The site on this target, an (S)-ureidoglycine aminohydrolase cupin domain-containing protein from Actinomycetes, poses a mixed chemical problem. An exposed strand edge offers backbone hydrogen bonds, while beside it aromatic and aliphatic side chains lie among polar ones. A binder has to pair with the strand and cover the nonpolar surface without leaving buried polar groups unsatisfied. All structures and binding outcomes described here are computed predictions, and none comes from an assay.

Target sequence: MVGDKAVGEVHWVRTTAADEGKTLFIGLWRSDEQTFPYPFNQDETIHVLEGELLVEYPSGEKVTFVAGDIASFTKGTTTTWTVVKPFKKLFVISD

Starting design, a 64-residue minibinder: SNFEEVEEGVYPVRSEIEAGMAQHELIQAMLPELNPDVETTMRFYLIEKDGELYLRAIVRRRYR

A model of the two together, with the target as the first chain:
């Protein structure tokens, strides 16, 4: 196949000027099934709108998030994300 | 006004996992470039061509 497979999309809803190093960003992220490392370079809070996400923490703990769930992640945490079902989140990144 | 710009990047990756990691890294790299006066969207595609795997990233910016 010579065509492209869409794997993800971001639409930014709120941005703050980044010229001072302070951040507050709000957006929507959609993703088809995939697995990848997800290091948190900033604090991030999510509200899951659709689908299913498995998050593995450095401890080996695994947590599944589904539509309706709200979760917050601390800067410096390194996780692995597995999108189990086509996924959509509202996310807030703050630093 | 509705001036729109499109920027495209194509990045070789060794696997679908690396494509996901590159997507995350590109999103992170976008943060300091974001501007309230510019609406930005990003779309990511996985491309296989001649046995090689690539992440294609399309950034759309709509200026006001």
């Amino acid at each position: 196949m010579v065509g492209d497979k869409a794997v993800g999309e971001v639409h930014w809803v709120r941005t703050t000027a980044a010229d001072e190093g302070k951040t507050l960003f709000i957006g929507l992220w959609r993703s088809d099934e995939q697995t990848f490392p997800y290091p948190f370079n900033q604090d991030e809070t999510i509200h899951v709108l659709e689908g299913e996400l498995l998050v593995e923490y450095p401890s080996g703990e695994k947590v599944t998030f589904v539509a309706g769930d709200i979760a917050s992640f601390t800067k410096g945490t390194t996780t692995t994300w597995t999108v189990v079902k086509p996924f959509k989140k509202l996310f807030v990144i703050s630093d | 006004s509705n001036f729109e710009e499109v920027e495209e990047g194509v990045y070789p990756v060794r696997s679908e996992i690396e494509a996901g990691m590159a997507q995350h890294e590109l999103i992170q790299a976008m943060l300091p470039e974001l501007n309230p006066d510019v609406e930005t969207t990003m779309r990511f595609y996985l491309i296989e061509k001649d046995g090689e795997l690539y992440l294609r990233a399309i950034v759309r910016r709509r200026y006001r």

In the starting model, the binder's second strand runs along target residues K5 to W12. Its first helix lies across the neighbouring surface, from target P37 to W12, F25 and I93. Each round edits the reference, meaning the best design so far, which is initially the starting design.

## Round 1: L31T

Taken alone, L31T is predicted to make binding far weaker than in the reference. Binder L31, in the helix, rests against target W12, F25 and I93, whereas the threonine variant has no reliable placement on the target. Threonine is shorter, polar and less suited to a helix, so it probably covers this hydrophobic patch poorly. The edit is dropped.

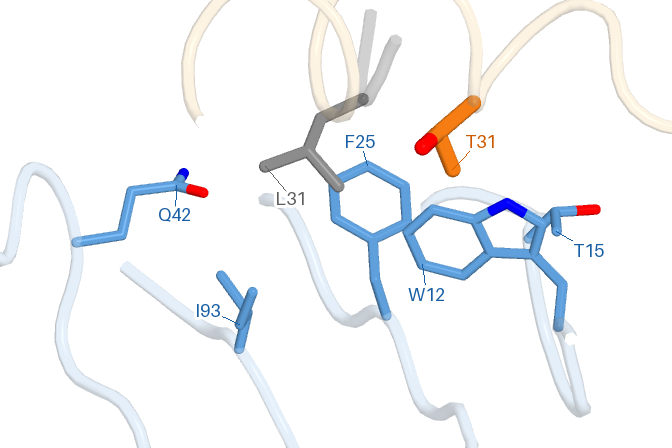
L31T near target W12, F25 and I93, with the old side chain gray, the new one orange and target residues blue. The close-ups each come from a single predicted structure, whose polar contacts are dashed; the description keeps to bonds found in a majority of the models.

## Round 2: G20V, L31W, R56Y

With G20V, L31W and R56Y, the binder is expected to bind much less readily, and the reference stands. In the reference helix, G20 grazes target Q34 and F36 and L31 covers the hydrophobic patch, while R56 in the third strand forms a salt bridge with target D4. Added bulk or lost charge could be responsible, but the variant's pose is too uncertain to say.

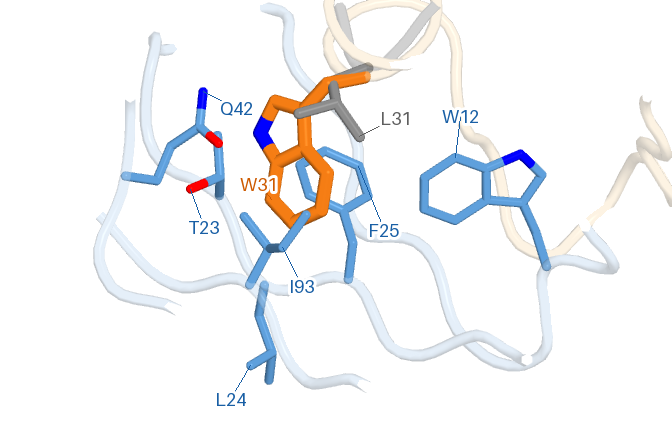
L31W laid onto the reference pose, near target W12, F25 and I93.

## Round 3: Q28A

The Q28A variant is a weaker predicted binder than the reference and is set aside. Glutamine at this helix position hydrogen-bonds to target N41 and Q42. Alanine only brushes N41 and has no side-chain donor or acceptor, which plausibly accounts for the loss.

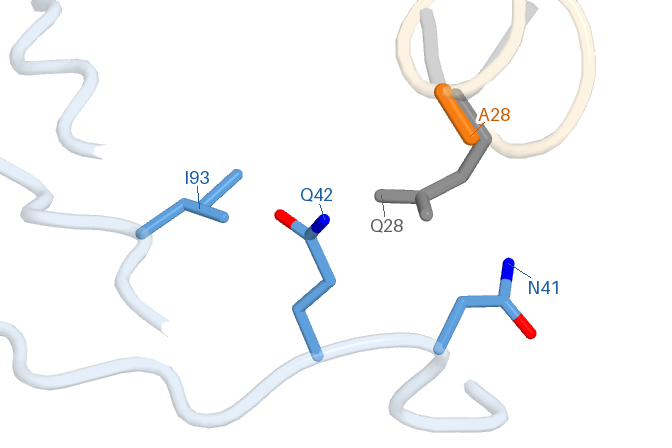
Q28A beside target N41, Q42 and I93.

## Round 4: L34V

On its own, L34V gives far weaker modelled binding and is not kept. Binder L34, in the loop after the helix, lies against target W12, T15 and F25; with valine, no dependable complex emerges. Both side chains are hydrophobic, so leucine's longer reach and different branching appear to matter.

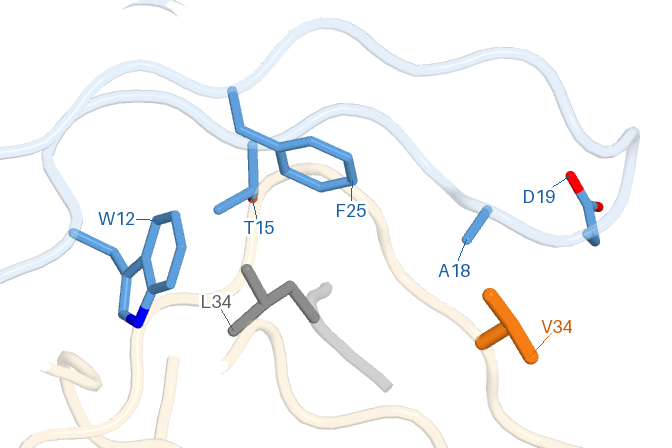
L34V laid onto the reference pose, near target W12, T15 and F25.

## Round 5: Q28R

Carrying Q28R, the binder is predicted to bind less readily, so glutamine stays. Arginine gives up the hydrogen bonds to target N41 and Q42 for one to Y38, a salt bridge with E44 and contact with I93. Binder H24 also loses contact with target F36. As with alanine, the original amide pairing seems hard to replace, even by a salt bridge.

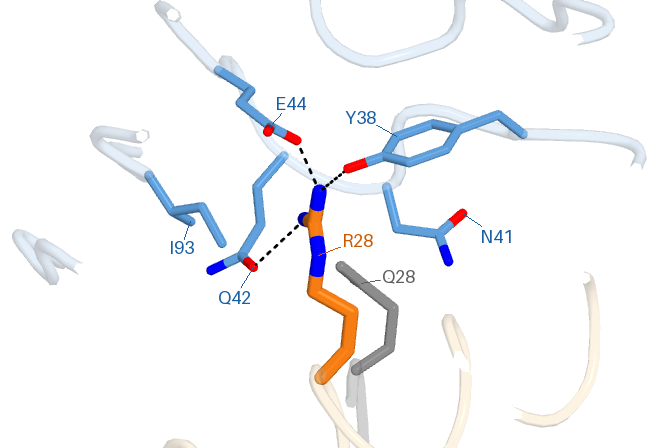
Q28R among target Y38, N41, Q42, E44 and I93.

## Round 6: Q23I, L34M, F44S

The variant with Q23I, L34M and F44S is computed to be a much weaker binder and is discarded. The edits remove a helix side chain that hydrogen-bonds to target W29, alter the loop leucine, and strip the ring that covers target G8 from the pairing strand. Serine could still make the backbone bonds of F44 to target V7 and G8, but no pose is trustworthy and the edits cannot be separated.

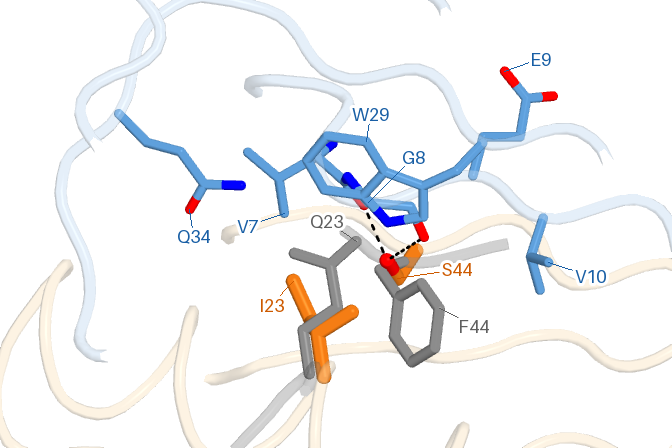
F44S and Q23I near target V7, G8, V10 and W29.

## Round 7: E39F

Taken alone, the E39F variant may well bind about as tightly as the reference, by prediction. Binder E39, early in the second strand, hydrogen-bonds to target H11, while phenylalanine finds no lasting partner. The salt bridge from binder R56 to target D4 also disappears, suggesting that neither polar contact contributes much. With no gain, the reference is unchanged.

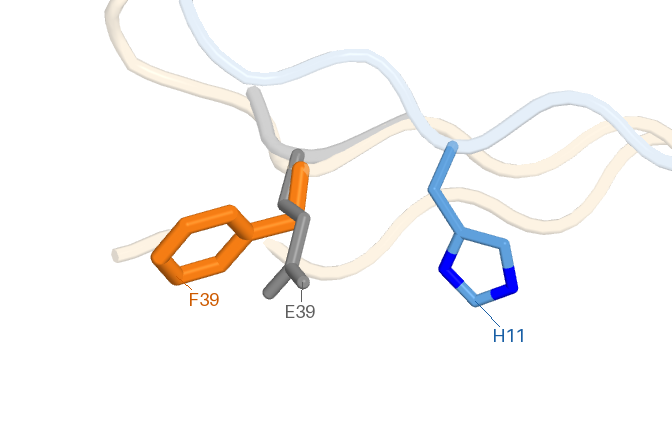
E39F beside target H11.

## Round 8: G20N, Q23H, L31F

With G20N, Q23H and L31F in its helix, the binder is expected to bind far less readily, and all are dropped. The edits add a side chain facing target Q34 and F36, change the partner of target W29, and put a rigid ring at the hydrophobic patch. Crowding is possible, but there is no credible pose in which to locate it.

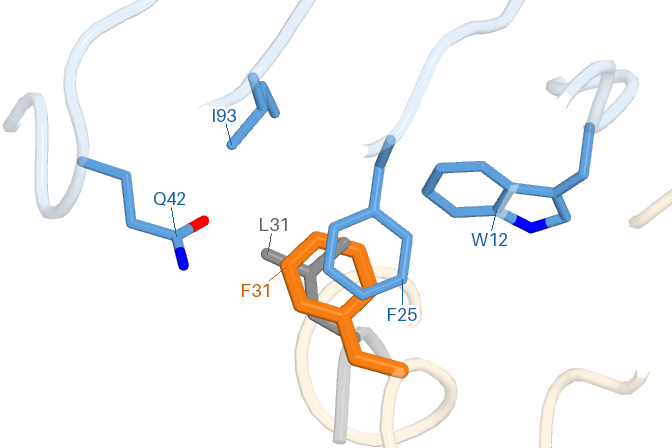
L31F near target W12, F25 and I93.

## Round 9: M42W

The M42W variant is modelled as a weaker binder and is not retained. This second-strand position keeps its backbone pairing with target V10, and the indole adds side-chain contact there. However, binder Q28 no longer rests against target N41, and binder E39 loses its bond to target H11. The large ring may disturb the surrounding fit, although these small changes do not fully explain the result.

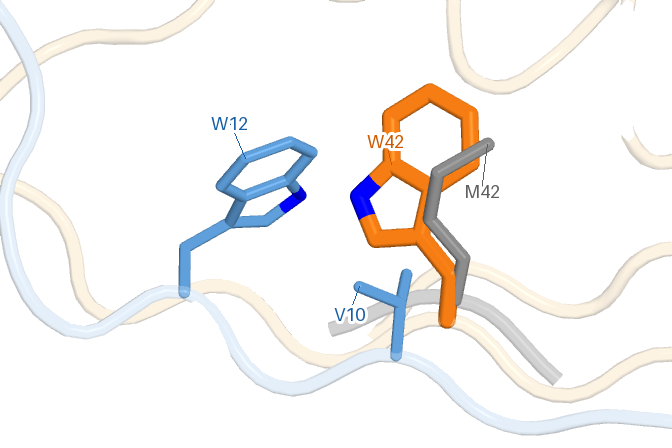
M42W beside target V10 and W12.

## Round 10: M21Y, L34N, M42S

Together, M21Y, L34N and M42S are predicted to weaken binding greatly, leaving the reference in place. Originally, binder M21 in the helix touches target P37, L34 covers the hydrophobic patch, and M42 pairs with target V10. The variant cannot be placed with confidence. A polar asparagine against target W12 and F25 is a reasonable suspect, but it is not tested alone.

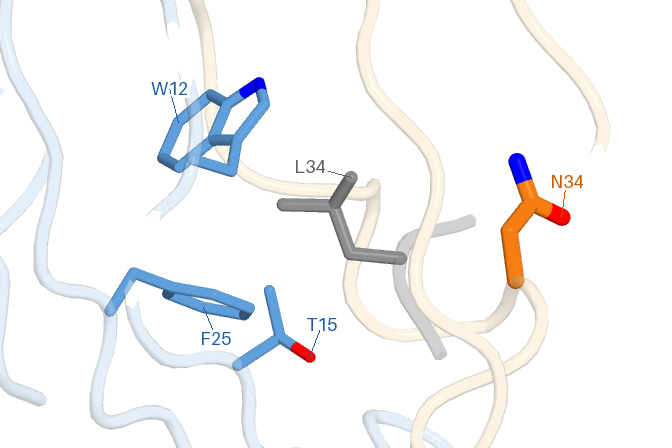
L34N laid onto the reference pose, near target W12, T15 and F25.

## Round 11: Q23N

Bearing Q23N, the binder is computed to bind less readily, and the edit is dropped. The shorter amide hydrogen-bonds to the backbone of target V7 instead of to W29. Binder H24, E39 and Y45 also lose contacts with target F36, H11 and K5, respectively. Glutamine's extra methylene probably lets it reach W29 from the helix.

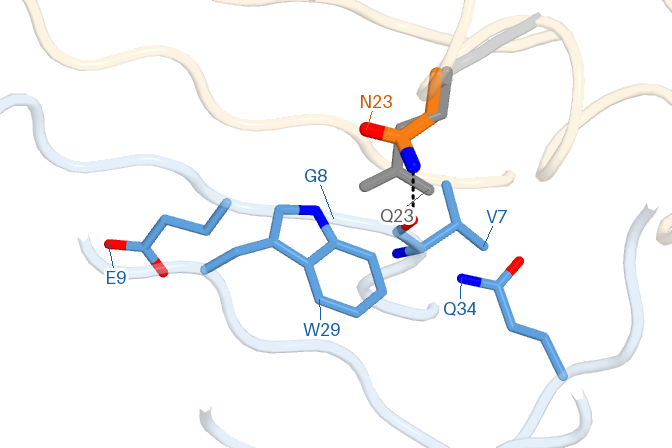
Q23N near target V7, W29 and Q34.

## Round 12: G20W

The G20W variant is a far weaker predicted binder and is rejected. Where glycine only skims target Q34 and F36, tryptophan lies against F36, P37 and Y38. Meanwhile binder H24 loses target F36, binder Q28 loses its bond to target N41, and binder I47 leaves target D4. The ring may act as a wedge beneath the helix.

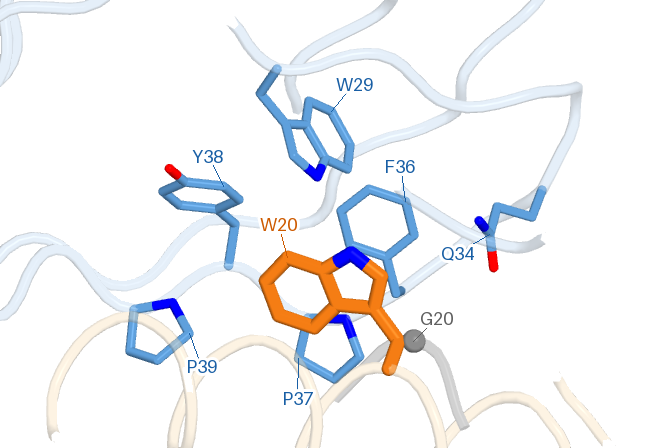
G20W near target Q34, F36, P37 and Y38.

## Round 13: G20Q

Taken alone, G20Q is expected to make the binder hold less tightly, so it is not kept. Glutamine hydrogen-bonds to target Q34 and the V7 backbone and touches F36. Further contacts appear, including binder I17 with target P37. Yet binder H24 again loses target F36, Q28 its bond to target N41, and T41 its packing against target H11. The added contacts seem to come from a less favourable seating.

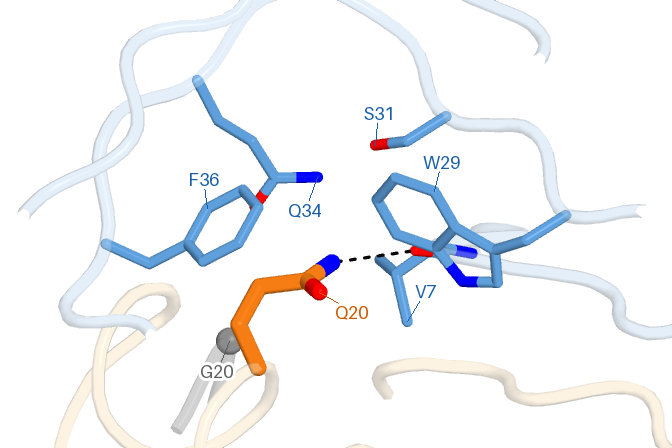
G20Q near target V7, Q34 and F36.

## Round 14: G20T

With G20T, the binder is modelled to bind less readily, and glycine remains. Threonine hydrogen-bonds to target Q34 and touches F36, and binder T41 gains contacts with target E9 and H11. Binder H24, however, trades target P39 for W29. Every single edit at position 20 breaks the bond from binder Q28 to target N41, suggesting that glycine allows a close helix approach that larger residues prevent.

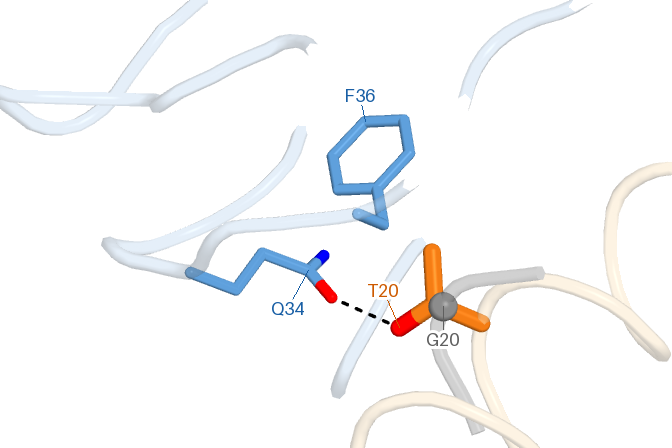
G20T beside target Q34 and F36.

## Round 15: Q28F, L55I, R56T

The variant combining Q28F, L55I and R56T is predicted to be a much weaker binder and is abandoned. Phenylalanine cannot supply the hydrogen bonds to target N41 and Q42. In the third strand, binder L55 has only marginal contact with target V7, and threonine removes the charge facing target D4. Earlier rounds cast suspicion on Q28F, but the uncertain pose leaves the cause open.

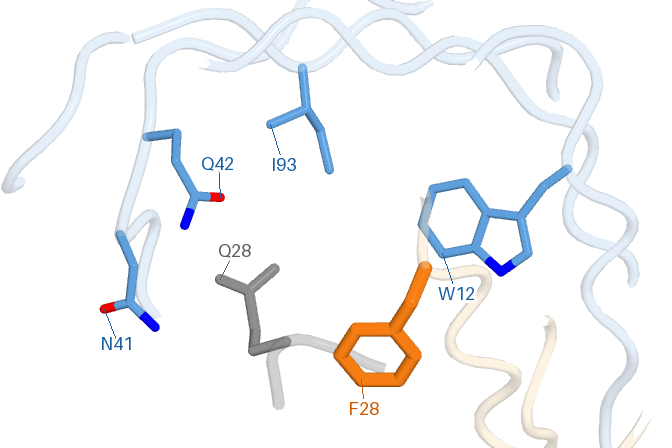
Q28F laid onto the reference pose, near target N41, Q42 and I93.

## Round 16: L31M, T40V, M42Q

Taken together, L31M, T40V and M42Q are predicted to give tighter binding, and this variant becomes the reference. Methionine, flexible and nonpolar, retains the contacts with target W12, F25 and I93. In the second strand, valine keeps the backbone pairing and side-chain contact with target W12, replacing a hydroxyl with a methyl. The binder's new Q42 still pairs with target V10 and adds a hydrogen bond to W12.

Binder M30 now also touches target W12, and binder N35 gains a backbone-to-backbone bond with target T15, although some packing against target H11, F36 and N41 is lost. A better enclosure of W12 is a plausible explanation, but no single edit can take the credit.

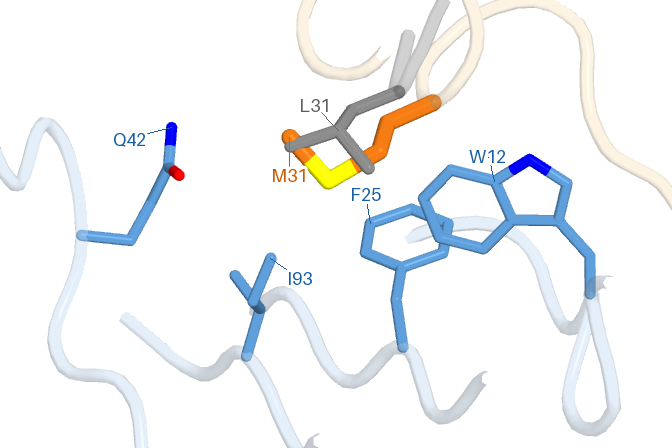
L31M against target W12, F25 and I93.

## Round 17: P12R

With P12R added, the binder is expected to bind more readily, and the edit is carried into the reference. Neither proline nor arginine at this first-strand position has a persistent target contact, and the only change noted is a lost backbone bond between binder E48 and target G3. The contacts therefore do not explain the gain. Replacing proline restores a backbone NH, which might help the binder's own sheet.

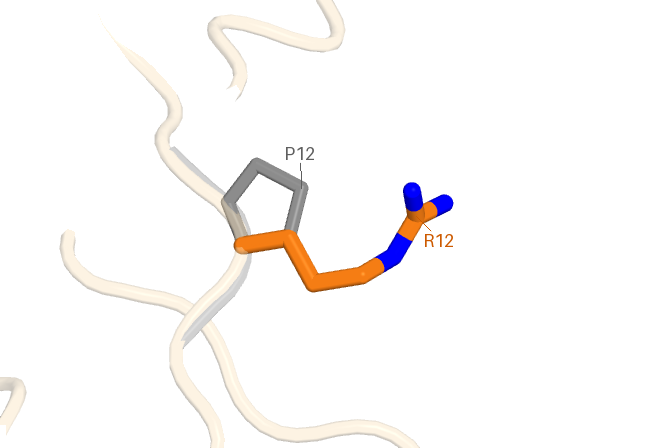
P12R, with no target residue close enough to be drawn.

## Round 18: M30A, M31I, N35D

The variant with M30A, M31I and N35D is a weaker computed binder than the reference and is not adopted. In the helix, alanine scarcely reaches target W12, which M30 covers, while isoleucine still meets target W12, F25 and I93. In the loop, aspartate keeps a hydrogen bond to target T15 but loses the backbone-to-backbone one. Thinner cover of W12 and a looser loop may both contribute.

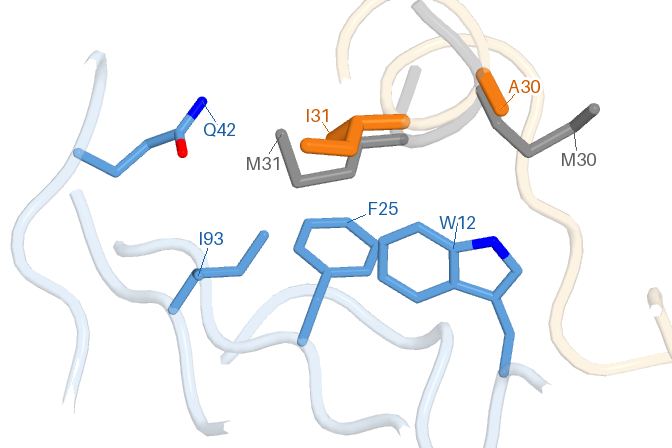
M31I and M30A near target W12, F25 and I93.

## The resulting design

The best design is that of round 17, carrying P12R, L31M, T40V and M42Q. Its interface is modelled with confidence, and its predicted binding is far better than that of the starting design.

Final sequence: SNFEEVEEGVYRVRSEIEAGMAQHELIQAMMPELNPDVEVTQRFYLIEKDGELYLRAIVRRRYR

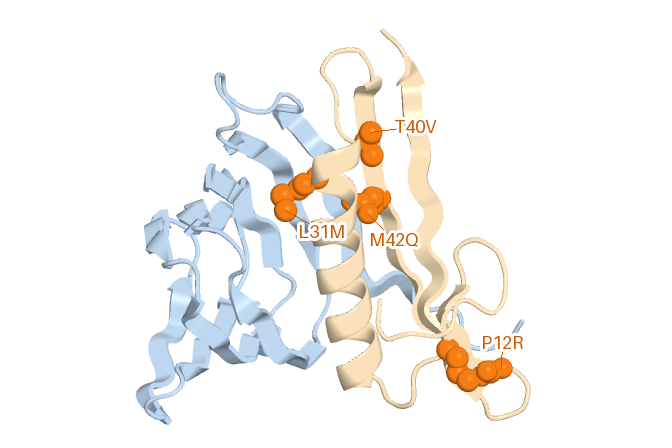
The final complex, with the target pale blue, the binder pale orange and side chains that differ from the start as orange spheres.

## What the target asks of a binder

The predictions favour a binder strand that pairs through positions 40, 42, 44 and 46 with the target's edge from W12 back to K5, alongside close cover of target W12, F25 and I93. That cover comes from binder I27, M30, leucine or methionine at 31, and leucine at 34. Valine at 40 and glutamine at 42 suit the surroundings of W12, though they are tested only together with M31. Arginine is preferred to proline at binder position 12, away from the interface.

Along the helix, the models favour glycine at 20 and glutamines at 23 and 28, the first reaching target W29 and the second target N41 and Q42. Binder H24 sits between them against target F36, Y38 and P39. The predictions argue against shortening the side chains at 31 or 34, enlarging position 20, replacing either helix glutamine, or placing tryptophan at 42. On this surface, a new contact appears to be worth little if it unseats those already made.